Reading a nanobody interface with a Sphingobacterium DUF3822 protein

The starting design is a 118-residue nanobody, modelled against a largely helical surface of a DUF3822 domain-containing protein from Sphingobacterium.

The target sequence: MKYTSKNFHLHYIPQYKLFVKADFLEDTLIVVDESNEVQAMFSYPTNEPDAEAIKLLGLPFQYVFVSLPVQSLVFIPAEVYQEENHPLYQTFLIDDHVERTQVYTLDNLQITASYQYDLLLYNRWRAIFPHAKFAADFQFILTEVQTYIPMQGTVLGAHFNNTQVELFGFKNGKFLFYNVFDINNVDDLNYFVLTTCQAFDLPIRLHKILISGVNVEHEYSIALSHFANRTEFLQTQVDLYADDEDIAKEANKFNIIATALLCVS

The starting nanobody: EVQLVESGGGLVQAGGSLRLSCAASGSNSRFHLSRWYRQAPGKQRELVASIISNGITNYVDSVKGRFTISRDNAENTLYLQMNSLKPEDTAVYYCWDRDPDDPFKFYWGQGTQVTVSS

Backbone model:
Amino acid sequence: MKYTSKNFHLHYIPQYKLFVKADFLEDTLIVVDESNEVQAMFSYPTNEPDAEAIKLLGLPFQYVFVSLPVQSLVFIPAEVYQEENHPLYQTFLIDDHVERTQVYTLDNLQITASYQYDLLLYNRWRAIFPHAKFAADFQFILTEVQTYIPMQGTVLGAHFNNTQVELFGFKNGKFLFYNVFDINNVDDLNYFVLTTCQAFDLPIRLHKILISGVNVEHEYSIALSHFANRTEFLQTQVDLYADDEDIAKEANKFNIIATALLCVS
Amino acid sequence: EVQLVESGGGLVQAGGSLRLSCAASGSNSRFHLSRWYRQAPGKQRELVASIISNGITNYVDSVKGRFTISRDNAENTLYLQMNSLKPEDTAVYYCWDRDPDDPFKFYWGQGTQVTVSS
Repeated sequence: MKYTSKNFHLHYIPQYKLFVKADFLEDTLIVVDESNEVQAMFSYPTNEPDAEAIKLLGLPFQYVFVSLPVQSLVFIPAEVYQEENHPLYQTFLIDDHVERTQVYTLDNLQITASYQYDLLLYNRWRAIFPHAKFAADFQFILTEVQTYIPMQGTVLGAHFNNTQVELFGFKNGKFLFYNVFDINNVDDLNYFVLTTCQAFDLPIRLHKILISGVNVEHEYSIALSHFANRTEFLQTQVDLYADDEDIAKEANKFNIIATALLCVS
Repeated sequence: EVQLVESGGGLVQAGGSLRLSCAASGSNSRFHLSRWYRQAPGKQRELVASIISNGITNYVDSVKGRFTISRDNAENTLYLQMNSLKPEDTAVYYCWDRDPDDPFKFYWGQGTQVTVSS
């Protein structure tokens, strides 16, 4: 994907906002103005930017937000989290480098996340944009799904990204878990749903399934619908705009995280 | 910490109108990514309307053409103008706002009751 708006101007770089979605397969760059208009969009295989993408990455953006996958992730209830016990929480992480561990409390869920970015991805993007704000993928998902969680009942959420599913659960409005699994087919999906529900004492007839990353006709959506009384698809109310309808559609695949661009100051 | 307080609810006859207000208070409070939700008895909370920083609005189909979301940045107030009210609009209405500095933080109001009699 390569797109630059006719309205793109170098004079406006200090006011533009750059969003980076990085992972191990693909980097996506999205530049928006103050009106959520897409001024540029580039996608390329990870670590293989073309000349136009390299030029964009060299511009003096003042507002940069980078979304990264996590290497490891542990949740601690906020009421029992103590900063002096941080080294103990880290024994459950893959990487023992204390200085590279991030901590963030999701206030509305009353839970503290302790997590580590992939070191290679983190160092790469920090070097390009030393002052960028970073966030983990789970932060976007858990923020947006909260408005879908009823005060009573059981909820299982599934976010699909390429060959991965991110499963998360709530019971009676309270957060239970967030885990990532590799899946190749519906049988894999069903296996992880069933074993996860068993592990967290959730009934196999859930009150609600929340789906993101696939449409209603997808075989994964159909399979998930059998586990719950109600199926809903995660939607955000923040739209990205472009004169080209195809660019607007491609950019809006990332609209869950586009709300972060509105808070970068 | 931001606090949201709704007002303007009440009892109204079908076909009537109400204007809901949501006042924001607290450090660094302002409306820029805001929504109204409603919850009818025995139902889940549902989105009604949203407004983003540049003024673009969205509505659920059941209220399009009847409801208008707006904000007044000078008064730091979010509004929902509800016209041509129907008995199915009866619900508790909630104000919602995303933190202007933290994209992963948001606030709920306490809610205001709207009752539409036939």

Numbering runs sequentially along each chain and follows no antibody scheme. The binder's CDR3 loop lies against target residues including Tyr104, Phe140 and Thr143. CDR1 reaches the target's Glu144 and Leu262, while CDR2 and the framework meet its Gln237, Tyr241 and Thr147. All structures and binding effects here are computed and would need confirming by experiment. Each mutant is built on and compared with the baseline, the best design so far.

Binder Pro100 grazes target Cys263, and binder Phe106 rests on target Asn108, Thr143 and Gln146. Should P100L+F106Y go into affinity maturation? No; it is predicted to undermine binding, so the start remains the baseline. The mutant has no reliable placement. Losing proline's rigidity or adding a hydroxyl to the ring could each disturb CDR3.

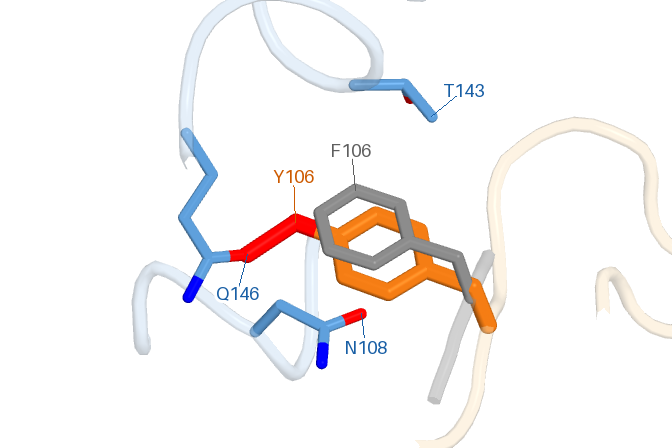
F106Y beside target Asn108, Thr143 and Gln146, with the old side chain gray, the new one orange and the target's residues blue. These views use one predicted model apiece and draw its polar contacts as dashes; the text counts only contacts that most of the models share.

Binder Asn54 brushes target Ser35 and Asn36, while binder Pro103 sits against target Phe65, Ala260 and Cys263. Does N54S+P103I raise predicted binding? It does, and this becomes the baseline. Ser54 only skims target Glu34, but Ile103 keeps proline's partners and adds target Phe140. Binder His32 gains contact with target Leu262 and Cys263, as binder Ser50 leaves target Gln237. Isoleucine may fill its hydrophobic site better, though the changes cannot be separated.

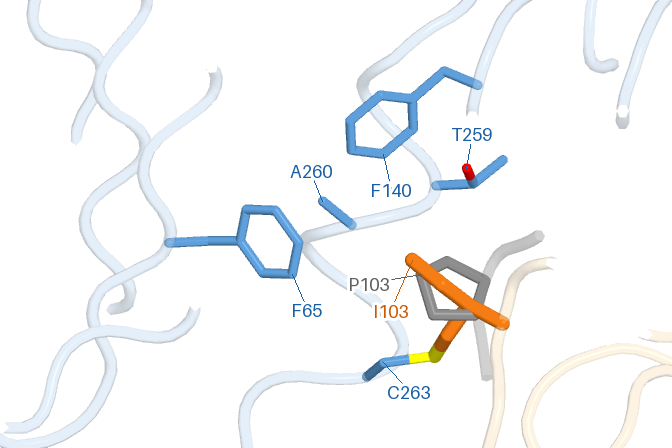
P103I among target Phe65, Phe140, Ala260 and Cys263.

Next to the well-packed Ile103, binder Asp102 lies against target Tyr104 and hydrogen-bonds to it. True or false: D102G+I103Y weakens binding? True; predicted binding is far weaker, and the pair is dropped. No dependable pose emerges. Glycine may loosen the loop, and tyrosine may be too bulky for isoleucine's place.

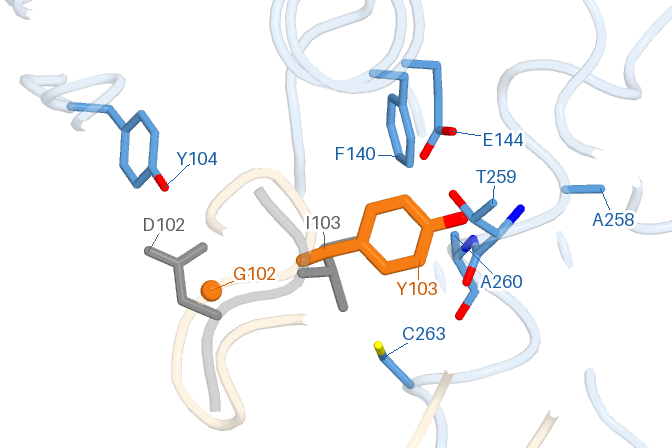
D102G+I103Y laid onto the earlier pose, near target Tyr104, Phe140 and Cys263.

Binder Arg35 forms a salt bridge with target Glu144 and a hydrogen bond to the backbone of target Thr236. Which way does binding move with R35G+D102S, which also alters the partner of target Tyr104? Sharply downward in the prediction, so the baseline stands. Gly35 has no steady contact, and Ser102 hardly reaches the tyrosine. New contacts form around target Glu232, Gln235 and Gln237, but binder His32 and Phe106 lose packing. The missing polar bonds probably outweigh the gains.

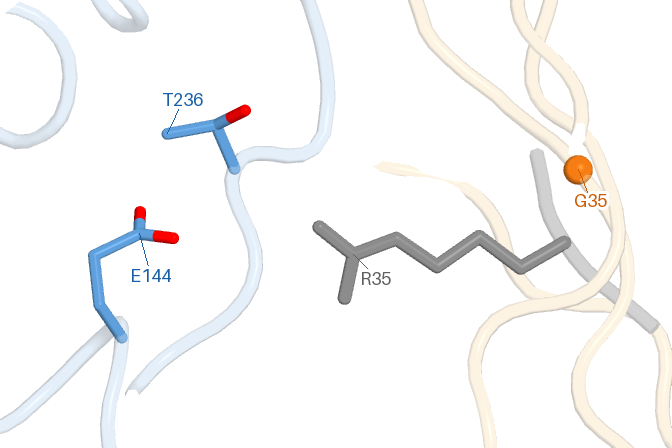
R35G with target Glu144 and Thr236.

R35Y+D102Y puts aromatic rings in place of those same partners of target Glu144 and Tyr104. Should it be carried forward? No; modelled binding falls steeply, and the binder cannot be placed with confidence. Tyrosine can hydrogen-bond, but it probably cannot replace the charge or shape of either original residue.

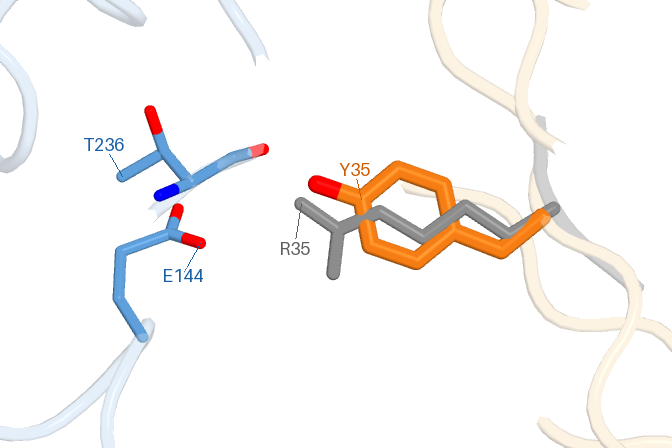
R35Y laid onto the earlier pose, beside target Glu144 and Thr236.

Binder His32 touches target Leu262 and Cys263, hydrogen-bonding to the leucine's backbone. Binder Phe104 nestles among target Tyr104, Ala135, Gln139 and Phe140. Does H32V+F104V raise binding? It doesn't; it is expected to lower it greatly and is set aside. The pose is uncertain, but valine seems too short to cover the surface either ring reached.

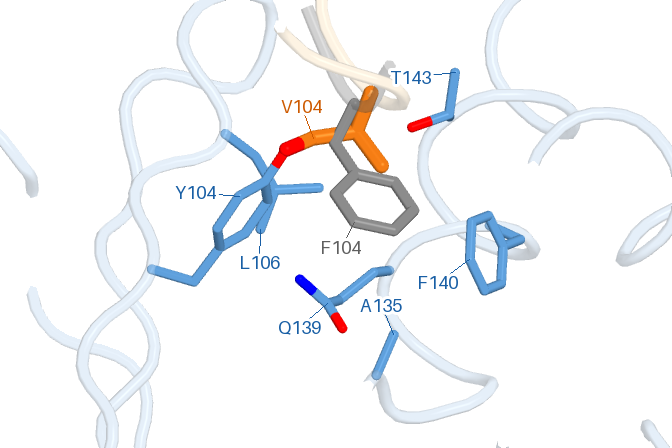
F104V among target Tyr104, Ala135, Gln139 and Phe140.

Binder Ser54 lightly touches target Glu34, and binder Asp102 bonds to target Tyr104. Is it true that S54L+D102E makes a weaker binder? It is, by a wide predicted margin, and the baseline holds. No trustworthy pose shows why. Glutamate keeps the charge but may overshoot the hydrogen bond, while leucine may suit its polar surroundings poorly.

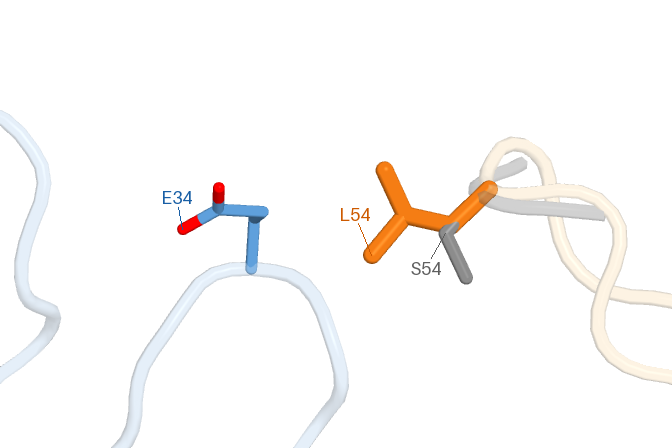
S54L laid onto the earlier pose, next to target Glu34.

Binder Arg35 and Arg98 each form a salt bridge with target Glu144. In which direction does R35L+R98N shift binding? Far downward, as computed, so neither change stays. The mutant finds no convincing placement, plausibly because neutral side chains leave the glutamate without its positive partners.

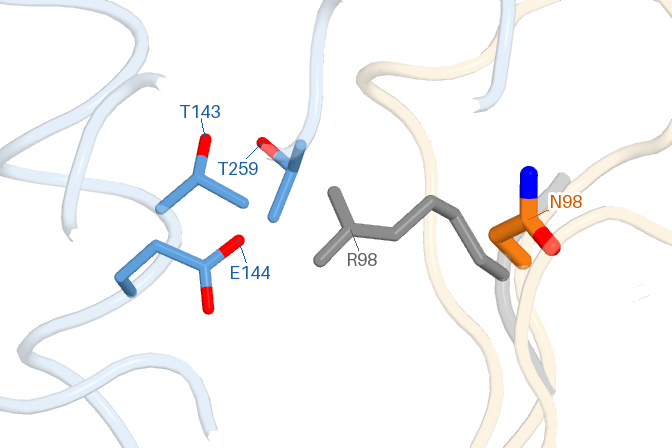
R98N laid onto the earlier pose, near target Thr143, Glu144 and Thr259.

R98Y+I103Q replaces a partner of target Glu144 and the isoleucine lying against target Phe65 and Phe140. Does it belong in the next round? No; it is predicted to damage binding severely. Its pose is unresolved, but lost charge pairing and a polar amide in a greasy site are both plausible costs.

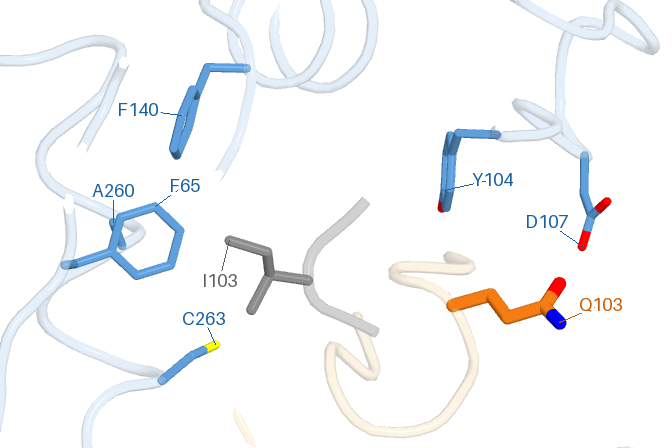
I103Q laid onto the earlier pose, among target Phe65, Phe140, Ala260 and Cys263.

R35H+I103M alters the other arginine at target Glu144, along with the same isoleucine. Does it strengthen binding? It doesn't; predicted binding drops, and the baseline is kept. His35 holds no steady contact, and binder His32 stops packing against target Leu262. Met103 retains target Ala260 and Cys263 but loses Phe65 and Phe140. Histidine is probably too short and too weakly charged, and flexible methionine may fit less snugly.

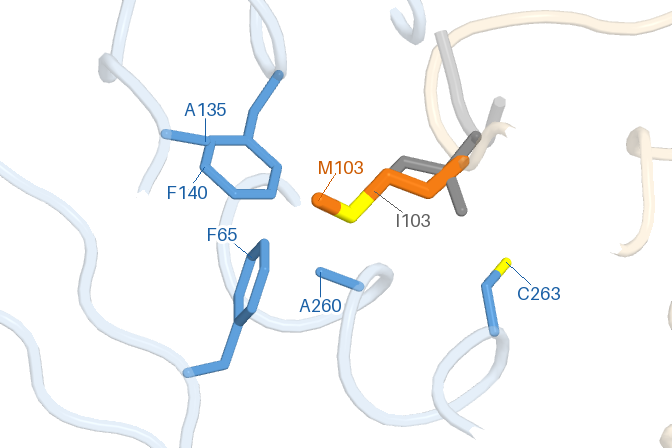
I103M with target Phe65, Phe140, Ala260 and Cys263.

Binder Asp102 and Phe104 both lean on target Tyr104. True or false: D102G+F104Y weakens binding? True; the computed loss is large, and the mutant is discarded. The binder adopts a different pose, with Gly102 skimming target Asn179, Val180 and Phe181. Its new tyrosine meets target Leu73, Tyr178 and Asn179, hydrogen-bonding to the Tyr178 backbone. The move suggests that the altered loop no longer suits its original site.

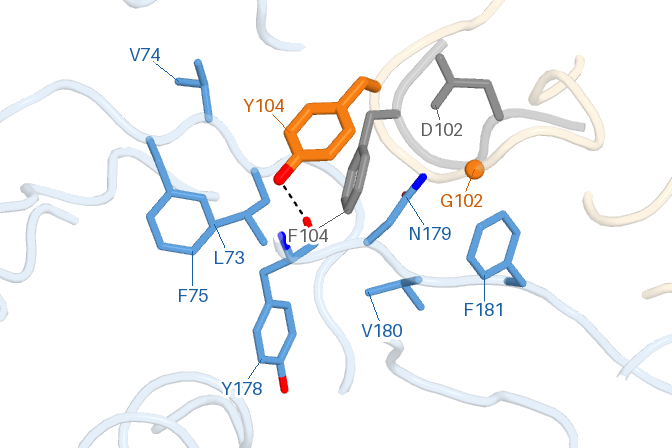
D102G+F104Y with the old binder laid onto the new pose, near target Leu73, Tyr178 and Asn179.

Binder Phe106 lies across target Asn108, Thr143 and Gln146, and its backbone hydrogen-bonds to that asparagine. Where does binding go with D102S+F106I, which also replaces the aspartate at target Tyr104? Steeply down in the model, leaving the baseline in place. There is no reliable pose. Serine may fall short of the tyrosine, and isoleucine lacks the ring's broad face.

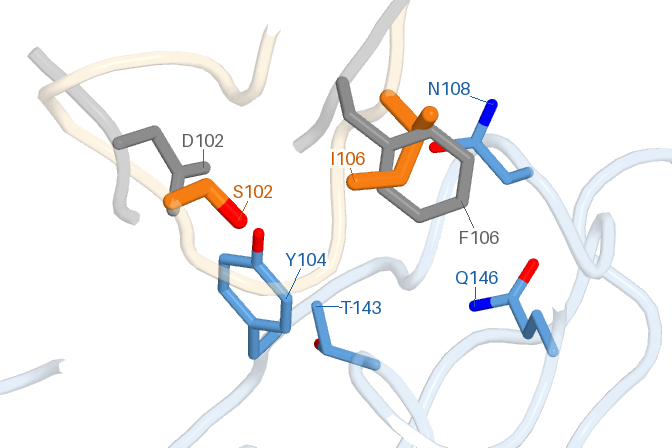
D102S+F106I laid onto the earlier pose, with target Tyr104, Asn108, Thr143 and Gln146.

In CDR1, binder Arg30 has no lasting target contact, while binder Leu33 rests on target Leu262. Should R30D+L33S go into affinity maturation? Yes; it is predicted to boost binding and becomes the baseline. Asp30 also lacks a steady partner, Ser33 just grazes target Cys263, and binder His32 loses its hold on target Leu262 and Cys263. The contacts do not explain this gain.

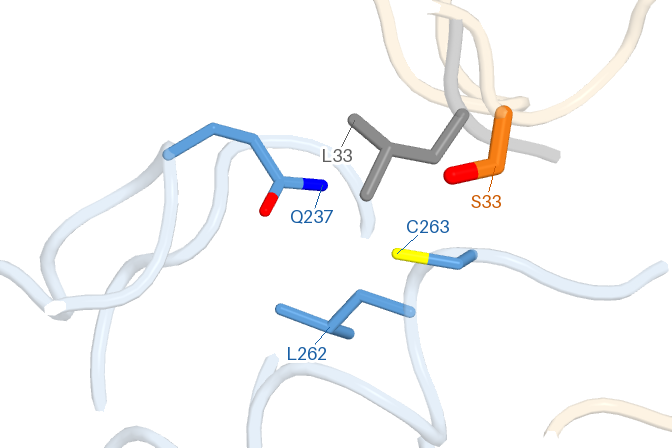
L33S near target Gln237, Leu262 and Cys263.

With Ser33 at the edge of target Cys263, binder Ile56 in CDR2 sits against target Ser35. Does S33Y+I56Q raise binding? It doesn't; expected binding falls, and the pair is left out. Yet Tyr33 packs against target Val238 and Cys263, and Gln56 hydrogen-bonds to target Asn36 and Tyr241. These added contacts leave the loss unexplained, although stripping water from polar groups can cost more than new bonds repay.

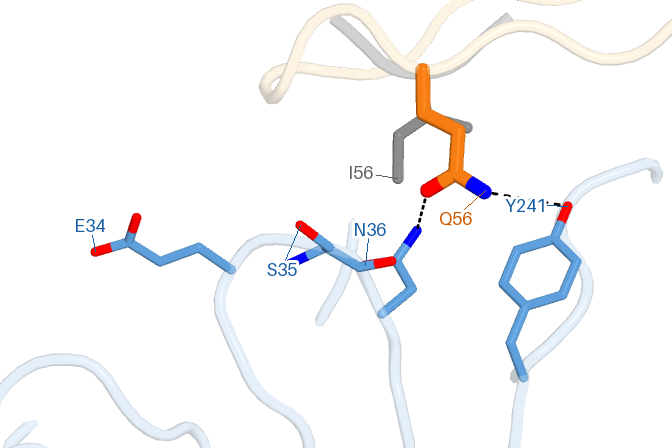
I56Q beside target Ser35, Asn36 and Tyr241.

Binder Arg35 still pairs with target Glu144, and binder Asn58 in CDR2 brushes target Gln237. Is it true that R35K+N58I weakens binding? Yes, the prediction is weaker, so the baseline stays. Lys35 loses the salt bridge and only skims target Gln237, while Ile58 makes glancing contact with target Gln237 and Val238. Positive charge alone may be insufficient without arginine's reach and forked tip.

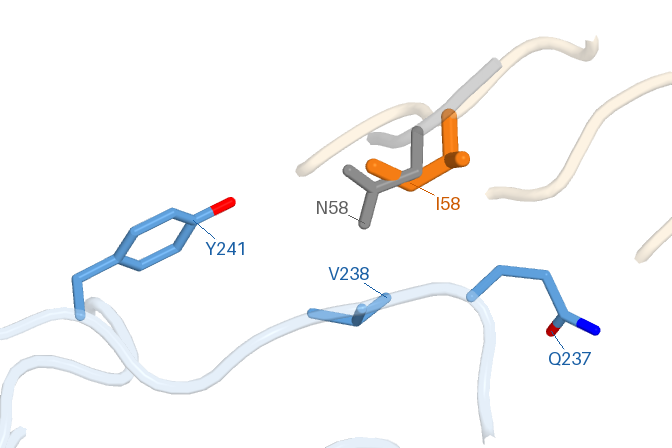
N58I near target Gln237, Val238 and Tyr241.

Binder His32 now lacks a steady contact, and binder Ser54 scarcely reaches target Glu34. Which way does H32F+S54N move binding? Upward: predicted binding improves, making this the baseline. Phe32 settles on target Leu262, and the restored Asn54 hydrogen-bonds to target Asn36 and the Glu34 backbone. Binder Arg35 regains its bond to target Thr236 and binder Lys105 meets target Asp107, though binder Ile103 leaves target Phe65. Hydrophobic packing, the amide's longer reach or both may be responsible.

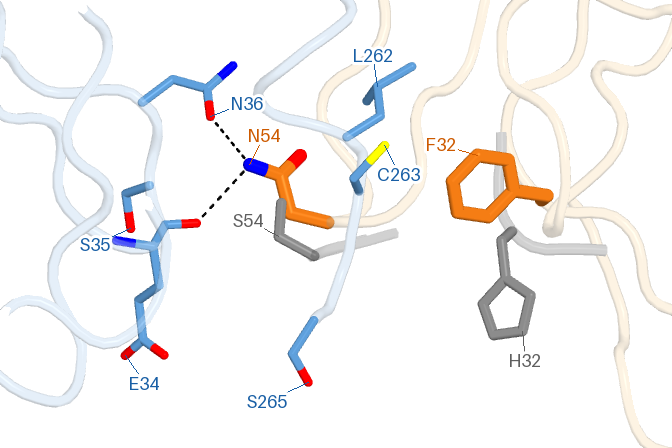
H32F+S54N with target Glu34, Asn36, Leu262 and Cys263.

Binder Ile56 lies against target Asn36 and Tyr241, and binder Ile103 against target Phe140 and Cys263. Should I56L+I103L be taken forward? No; it is predicted to undermine binding badly. Leu56 shifts to target Ser35 and Asn36, and Leu103 makes only faint contacts. Binder Arg35 and Phe104 lose hydrogen bonds to target Thr236 and Thr143 respectively, and binder Lys105 stops packing against target Asp107. Leucine matches isoleucine in size, so branching probably matters at one or both sites.

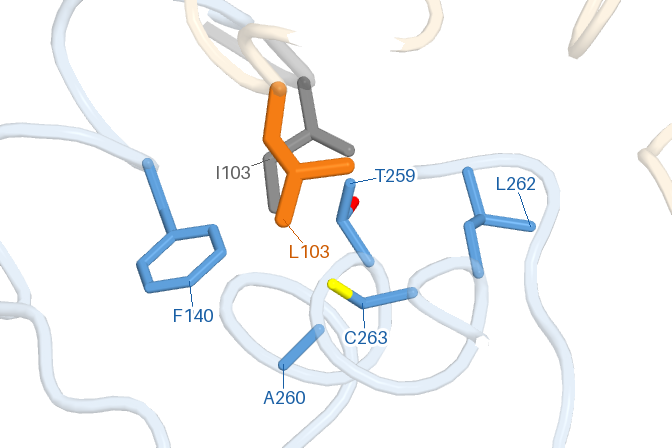
I103L among target Phe140, Thr259, Ala260, Leu262 and Cys263.

The best design carries R30D+H32F+L33S+P103I, with position 54 back to its original asparagine. It is predicted to bind far better than the start, and its interface is modelled with confidence.

Its sequence: EVQLVESGGGLVQAGGSLRLSCAASGSNSDFFSSRWYRQAPGKQRELVASIISNGITNYVDSVKGRFTISRDNAENTLYLQMNSLKPEDTAVYYCWDRDPDDIFKFYWGQGTQVTVSS

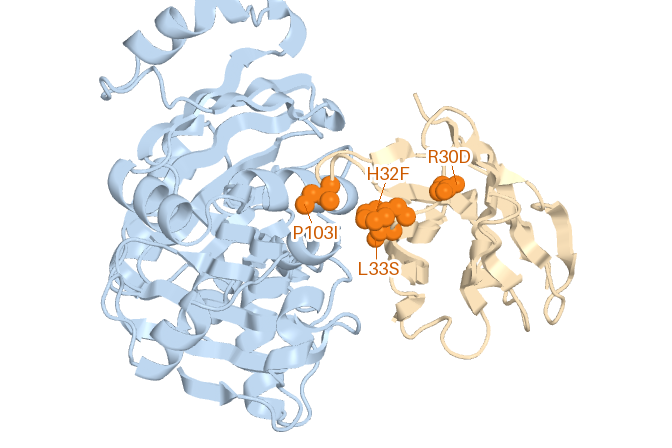
The whole final complex, with the target pale blue, the binder pale orange and the side chains that differ from the start as orange spheres.

The predictions favor arginines at binder positions 35 and 98 to pair with target Glu144, and a short, acidic Asp102 to bond with target Tyr104. Beside these, they favor a branched, hydrophobic Ile103 against target Phe140 and Cys263, with phenylalanines at binder positions 104 and 106 covering the surface around target Thr143. Binder Lys105 adds a salt bridge to target Asp107, and framework Tyr37 and Trp108 rest on target Thr147.

Around this core, the favored binder has a nonpolar ring at 32 for target Leu262, a small residue at 33, and Asn54 and Ile56 facing target Asn36. Because changes came in pairs, each single-position preference is an inference. The predictions argue against replacing the arginines, Asp102 or the CDR3 phenylalanines, and against a polar or aromatic residue at 103. Even close substitutes, such as lysine for arginine, glutamate for aspartate and leucine for isoleucine, appear only in mutants with weaker predicted binding.